Substitutions in a minibinder designed against RNA polymerase subunit Rpo6

The target was Rpo6, a subunit of the DNA-directed RNA polymerase of Nitrososphaerota. Its binding site was a largely helical surface of small and hydrophobic residues, bordered by charged ones. All structures and binding outcomes described here came from computational prediction, and none was measured.

Target sequence: MNKEENKEEFKIEVGPSKLTRFERAKIIGSRSLQISLGAPAFIKIPKDINDPIHVAIKELAAGSVPLSIRRAYPNGKSQNIPIEKLL

Starting minibinder sequence (72 residues): MYEIKDVEKKLKKLGLKYIYMPELRLFLVDVDNDEAKKELKKFARKIIREGLKVPILIAFDDEIELISSSNN

Computed backbone of the complex, before any changes:
């Protein structure tokens, strides 16, 4: 028996188990845009930060970005993966 | 005077993969070597000094670095 009953619920079937370098950049870009359009941030925003790009950077560092990414093989098979599963 | 296309030209000259987001006037840059990172940062600081307000997000190794006018 496992020490914990359900340790893993989600299987990554496309690509590596962690975010790639450029995936992190794209997530920050997309989240920055959402925040610039009025989406609430899911971190406590430091007083010296007032732009959506820095907020998104801090959100990703905290693991609090509420997004999924889509990965696809060239043959069209794809998977939507919540970002928290790739941290 | 620098323009957005000058940034694209520099990135292509360095052989770097990038996306430009017009909505944020933001460049997302995938940097795969330390020499290119140093050159891009030098260029980014230069264009900010010359008045171009275009943030550049640099993804290198496990790091994210934003070069912008608000960043110094």
């Amino acid at each position: 028996m496992n020490k914990e009953e359900n340790k893993e619920e989600f299987k990554i079937e496309v690509g590596p188990s962690k975010l790639t370098r450029f995936e992190r950049a794209k997530i920050i870009g997309s989240r920055s845009l959402q925040i610039s359009l009025g989406a609430p941030a899911f971190i406590k925003i430091p007083k010296d930060i007032n732009d959506p790009i820095h907020v998104a950077i801090k959100e990703l560092a905290a693991g609090s970005v509420p997004l999924s990414i889509r990965r696809a093989y060239p043959n069209g098979k794809s998977q939507n993966i919540p970002i928290e599963k790739l941290l | 005077m620098y323009e957005i296309k000058d940034v694209e030209k520099k990135l292509k000259k360095l052989g770097l993969k990038y996306i430009y987001m017009p909505e944020l006037r933001l460049f997302l840059v995938d940097v795969d070597n330390d020499e290119a990172k140093k050159e891009l940062k030098k260029f980014a600081r230069k264009i900010i000094r010359e008045g171009l307000k275009v943030p550049i997000l640099i993804a290198f190794d496990d790091e994210i670095e934003l070069i912008s006018s608000s960043n110094n």

The starting design laid its β-strands across two target segments, R21 to L33 and I53 to I57. Each candidate was made from, and compared with, the best design at that point, called the template. Substitutions always refer to the binder.

1. The candidate carrying K17A and L66V ranked worse than the starting design. Loop position 17 still lay against target F22 as alanine. On strand 4, L66 had reached target I53, H54 and I57, whereas valine reached only H54, and binder L57 also lost contact with target I57. Thinner hydrophobic packing was a plausible cause, although the substitutions were not tested separately.

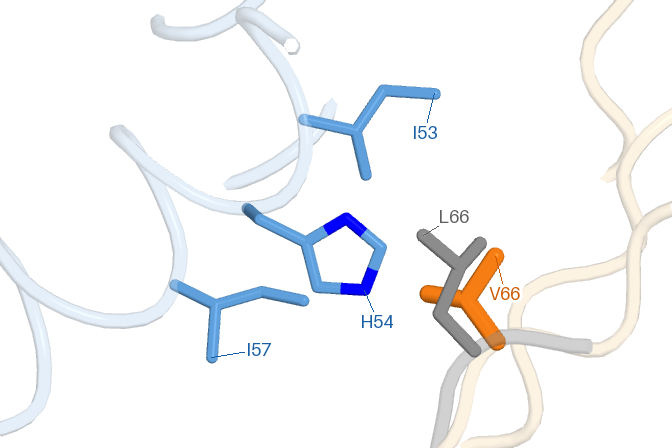
L66V is shown with the old side chain in gray, the new one in orange and target I53, H54 and I57 in blue. Here and below, any dashes link polar atoms that lie close in one sampled model; the text follows the consensus of the predictions, so the two can differ.

2. S70Y left the ranking about the same. The loop serine had grazed target H54, while tyrosine rested against target D51. This new contact at the rim of the site brought no evident benefit, and the starting design remained the template.

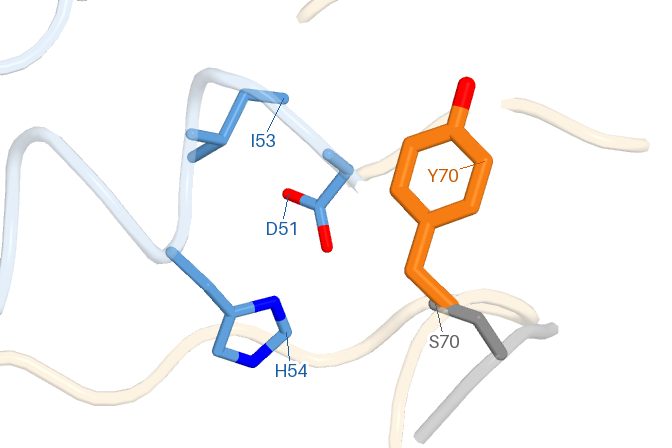
S70Y is shown beside target D51, I53 and H54.

3. P55H gave a better predicted binder and became the template. Both proline and histidine at this strand 3 position contacted target I53, so the contacts did not explain the gain. Histidine may have suited the strand better, since proline restricts the backbone and lacks an amide hydrogen.

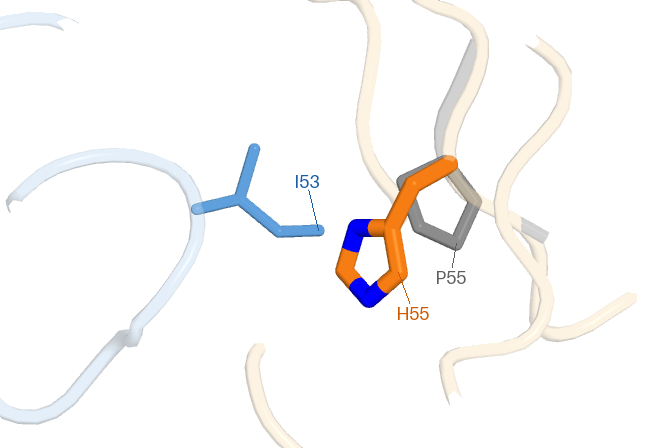
P55H is shown next to target I53.

4. Together, M21S and D32S underperformed by a wide margin in silico. M21 on strand 1 had covered target G29 and L33, while loop residue D32 had only brushed target R21. The candidate could not be placed reliably on the target. Because glycine leaves room on a helix for a partner's side chain, shortening the methionine may have left a gap, but a role for D32S could not be excluded.

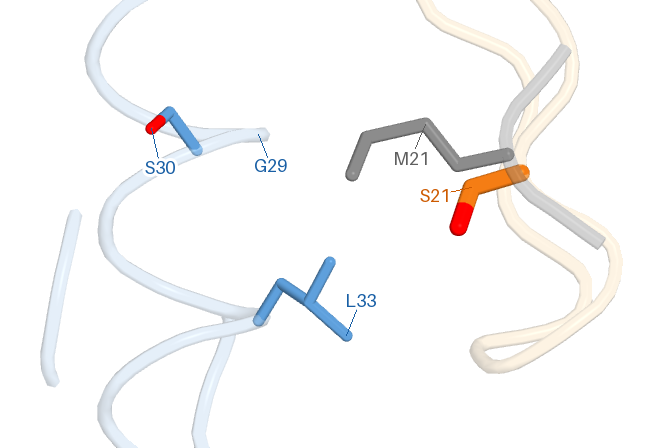
M21S is shown with target G29, S30 and L33.

5. The combination of L28V and H55K was computed to be unfavorable. On strand 2, L28 had lain over target A25 and G29; valine kept A25 but traded G29 for F22 and K26. Lysine at position 55 still met target I53. Elsewhere, binder I64 gained target A25, while binder L57 and L66 both lost target I57. This suggested that the sheet had settled into a poorer fit, though neither substitution could be singled out.

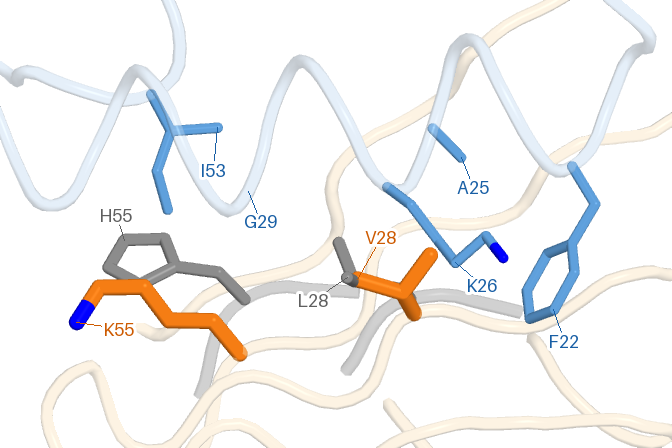
L28V and H55K are shown among target F22, A25, K26, G29 and I53.

6. L26W with L28M produced a far poorer predicted binder. In the template, these strand 2 leucines had contacted target I53 (from L26) and target A25 and G29 (from L28). No dependable bound arrangement emerged for the candidate. A bulky indole beside a longer methionine may have overfilled the space between sheet and helices.

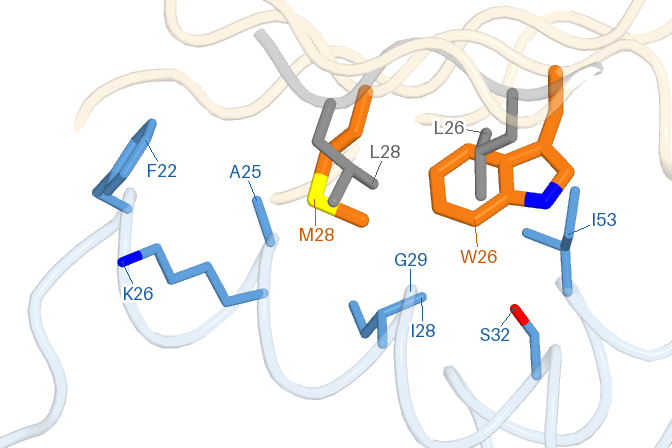
L26W and L28M are shown with target residues including A25, G29 and I53.

7. K42E was computed to be about neutral and was not kept. Neither lysine nor glutamate at this helix 2 position made lasting contact with the target, which probably explained why the charge reversal was tolerated.

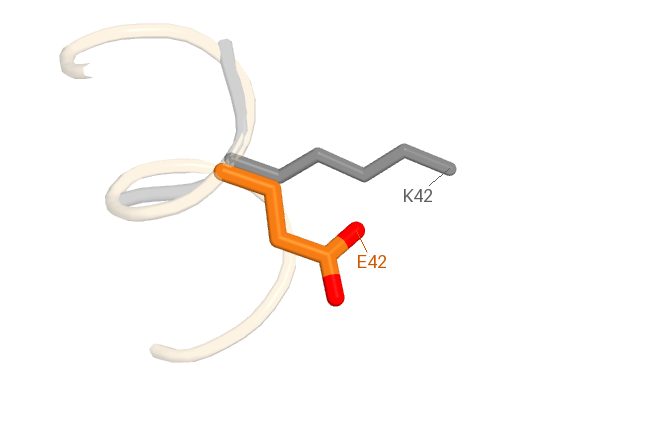
K42E is shown, with no target residue close enough to be drawn.

8. With L26A alone, the candidate ranked far worse. The strand 2 leucine had rested on target I53, and with alanine the binder's position on the target became uncertain. A methyl group was presumably too short to reach the isoleucine, marking L26 as an important part of the predicted interface.

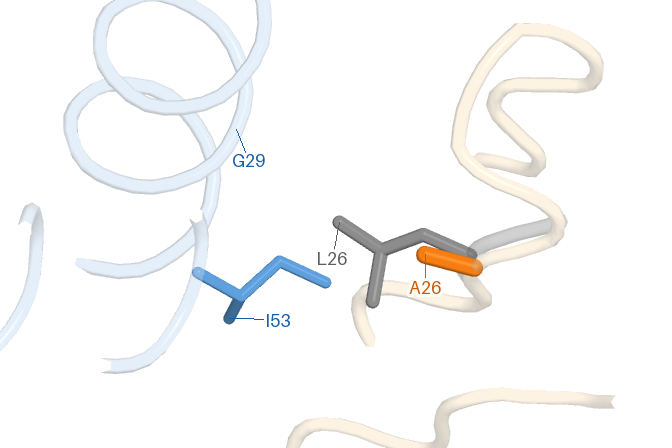
L26A is shown near target G29 and I53.

9. I19K outperformed the template in silico and was carried forward. On strand 1, isoleucine had contacted target F22 and K26, whereas lysine only skimmed F22; meanwhile, binder L28 picked up target K26. The gain thus came with less direct contact at position 19. A polar residue may have suited this edge of the interface, or allowed L28 to seat better, but the contacts did not settle the question.

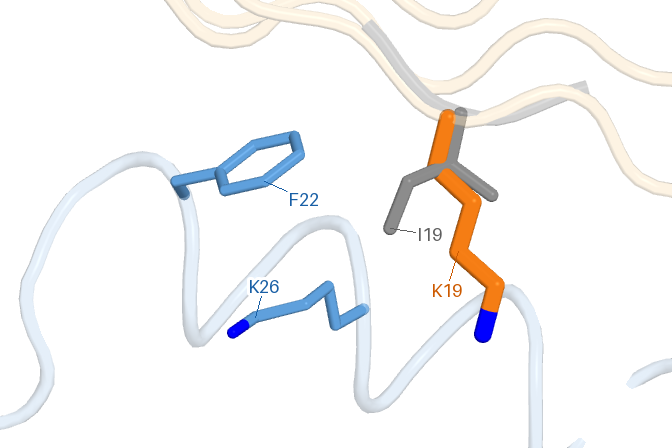
I19K is shown alongside target F22 and K26.

10. D34E ranked level with the template and was set aside. The substitution lengthened an acidic side chain on helix 2 without altering its charge, and neither form engaged the target consistently.

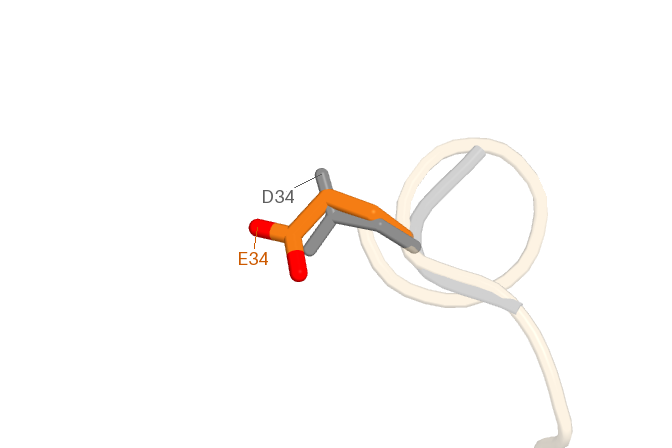
D34E is shown, with no target residue within drawing range.

11. E63G made no appreciable difference in silico and was not retained. The strand 4 glutamate had had no stable target partner, while glycine formed a backbone hydrogen bond to target R24. Any benefit from that bond may have been offset by the low strand propensity of glycine.

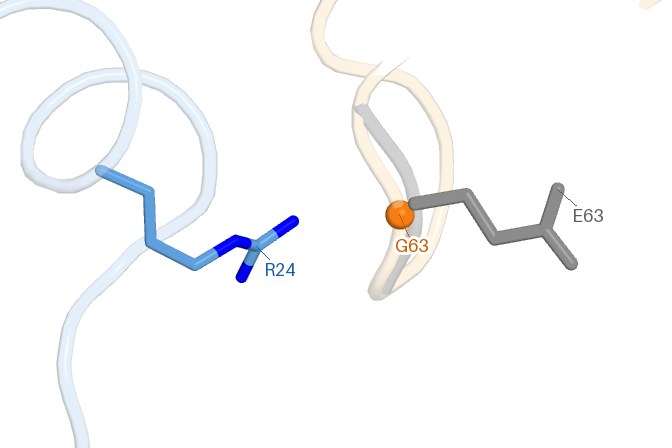
E63G is shown next to target R24.

12. The K17V candidate was neither a better nor a poorer predicted binder, so lysine stayed. Both residues leaned on target F22 from the loop. The aromatic ring appeared to accept valine as readily as the aliphatic stem of lysine.

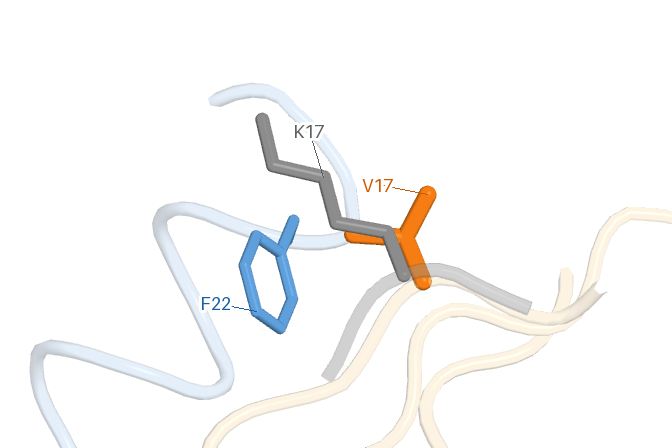
K17V is shown beside target F22.

13. Pairing K17P with L57F was computed to be strongly unfavorable. K17 had contacted target F22, and L57 on strand 3 had fitted among target A25, I28 and I57. The new complex was too uncertain for contacts to be assigned. Phenylalanine may have been too large for that hollow, proline may have distorted the loop, or both.

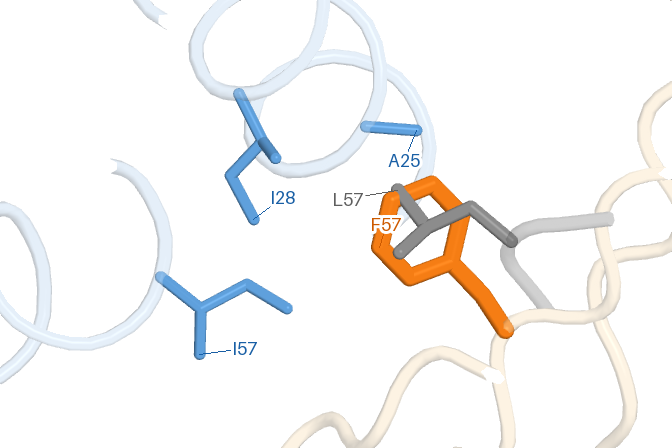
L57F is shown with target A25, I28 and I57.

14. L57I ranked far below the template. Where leucine had bridged target A25, I28 and I57, the new isoleucine retained only target I28. Binder I64 gained a contact with target R24, which evidently did not compensate. Since leucine and isoleucine share a size and are similarly hydrophobic, the loss pointed to shape: branching next to the backbone probably prevented the side chain from filling the hollow.

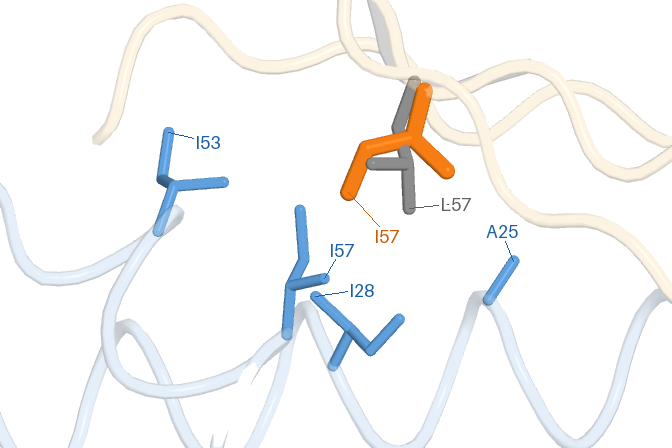
Binder L57I is shown among target A25, I28, I53 and I57.

15. I64V combined with S70Y ranked better, and both entered the template. On strand 4, valine preserved the isoleucine's contacts with target I28 and I57. Loop residue S70 had made no persistent contact in the preceding template, whereas tyrosine lay against target D51 and I53. S70Y alone had been neutral in candidate 2, where it packed only against D51. The smaller valine or the intervening substitutions may have helped the ring reach I53, but I64V was never tested alone and the credit could not be divided.

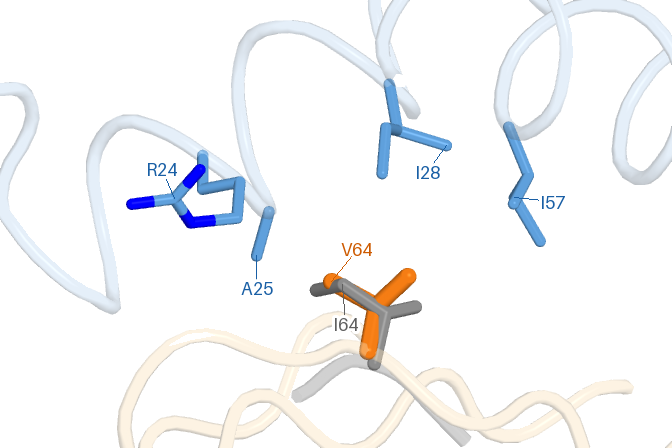
I64V is shown with target R24, A25, I28 and I57.

16. L11I performed much like the template in silico and was not adopted. This helix 1 position had no sustained target contact in either form, probably the reason why the exchange that was so costly at binder position 57 mattered little here.

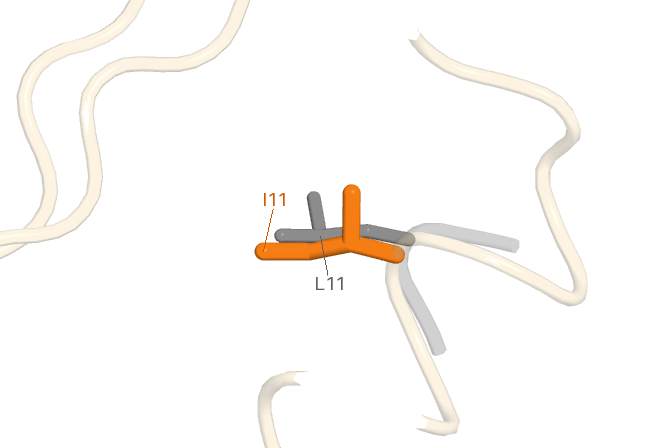
L11I is shown, with no target residue near enough to appear.

17. M21N with E23F yielded a poorer predicted binder. Methionine had covered target G29 and L33, but asparagine made only glancing contact with L33. In the adjoining loop, phenylalanine kept the glutamate's contact with target L33 and added target L37, while binder K19 and L28 both gained packing against target F22. These additions may have been outweighed by the loss of methionine, consistent with candidate 4, although position 21 was never changed alone.

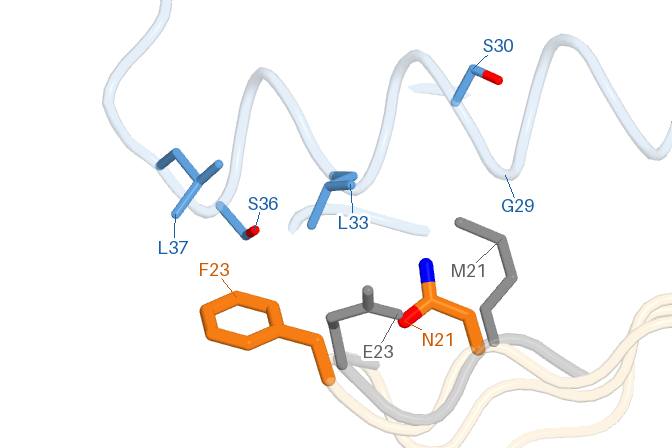
M21N and E23F are shown with target G29, S30, L33, S36 and L37.

The best design overall was candidate 15, which carried I19K, P55H, I64V and S70Y. It ranked far better than the starting design, and its interface was predicted with confidence.

Final sequence: MYEIKDVEKKLKKLGLKYKYMPELRLFLVDVDNDEAKKELKKFARKIIREGLKVHILIAFDDEVELISSYNN

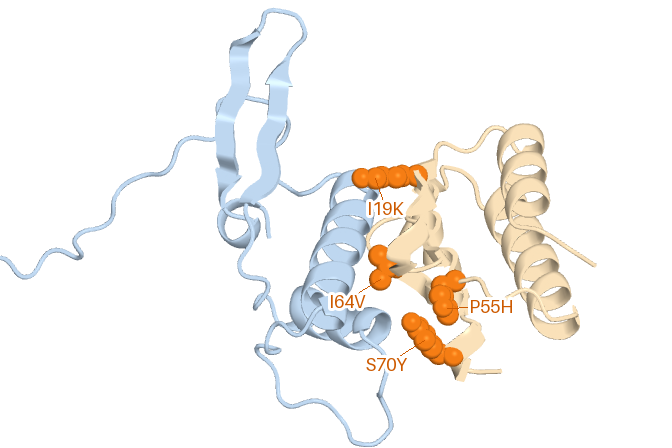
The final complex is shown with the target in pale blue, the binder in pale orange and the side chains that differ from the start as orange spheres.

Against this target, the predictions favored a sheet presenting closely fitted aliphatic side chains to the helices. The clearest preferences were for leucine at binder position 26, against target I53, and at position 57, among target A25, I28 and I57; a single substitution at either was highly unfavorable. Paired substitutions suggested, less directly, keeping M21 over target G29 and L33, L28 over target A25 and G29, and L66 across target I53, H54 and I57. Binder D30 formed a salt bridge and V31 a backbone hydrogen bond with target R21, A59 packed against the same arginine, and L24 met target S32 and L33, but none of these was varied.

Around this core, the predictions favored lysine over isoleucine at binder position 19, histidine over proline at 55, and valine at 64 together with tyrosine at 70. They were indifferent to K17V and to the substitutions tried at 11, 34, 42 and 63, and an added contact did not by itself ensure a better rank. They disfavored truncation at 26 and β-branching at 57, as well as candidates that placed large aromatics at 26 or 57, short polar residues at 21, or valine at 28 or 66.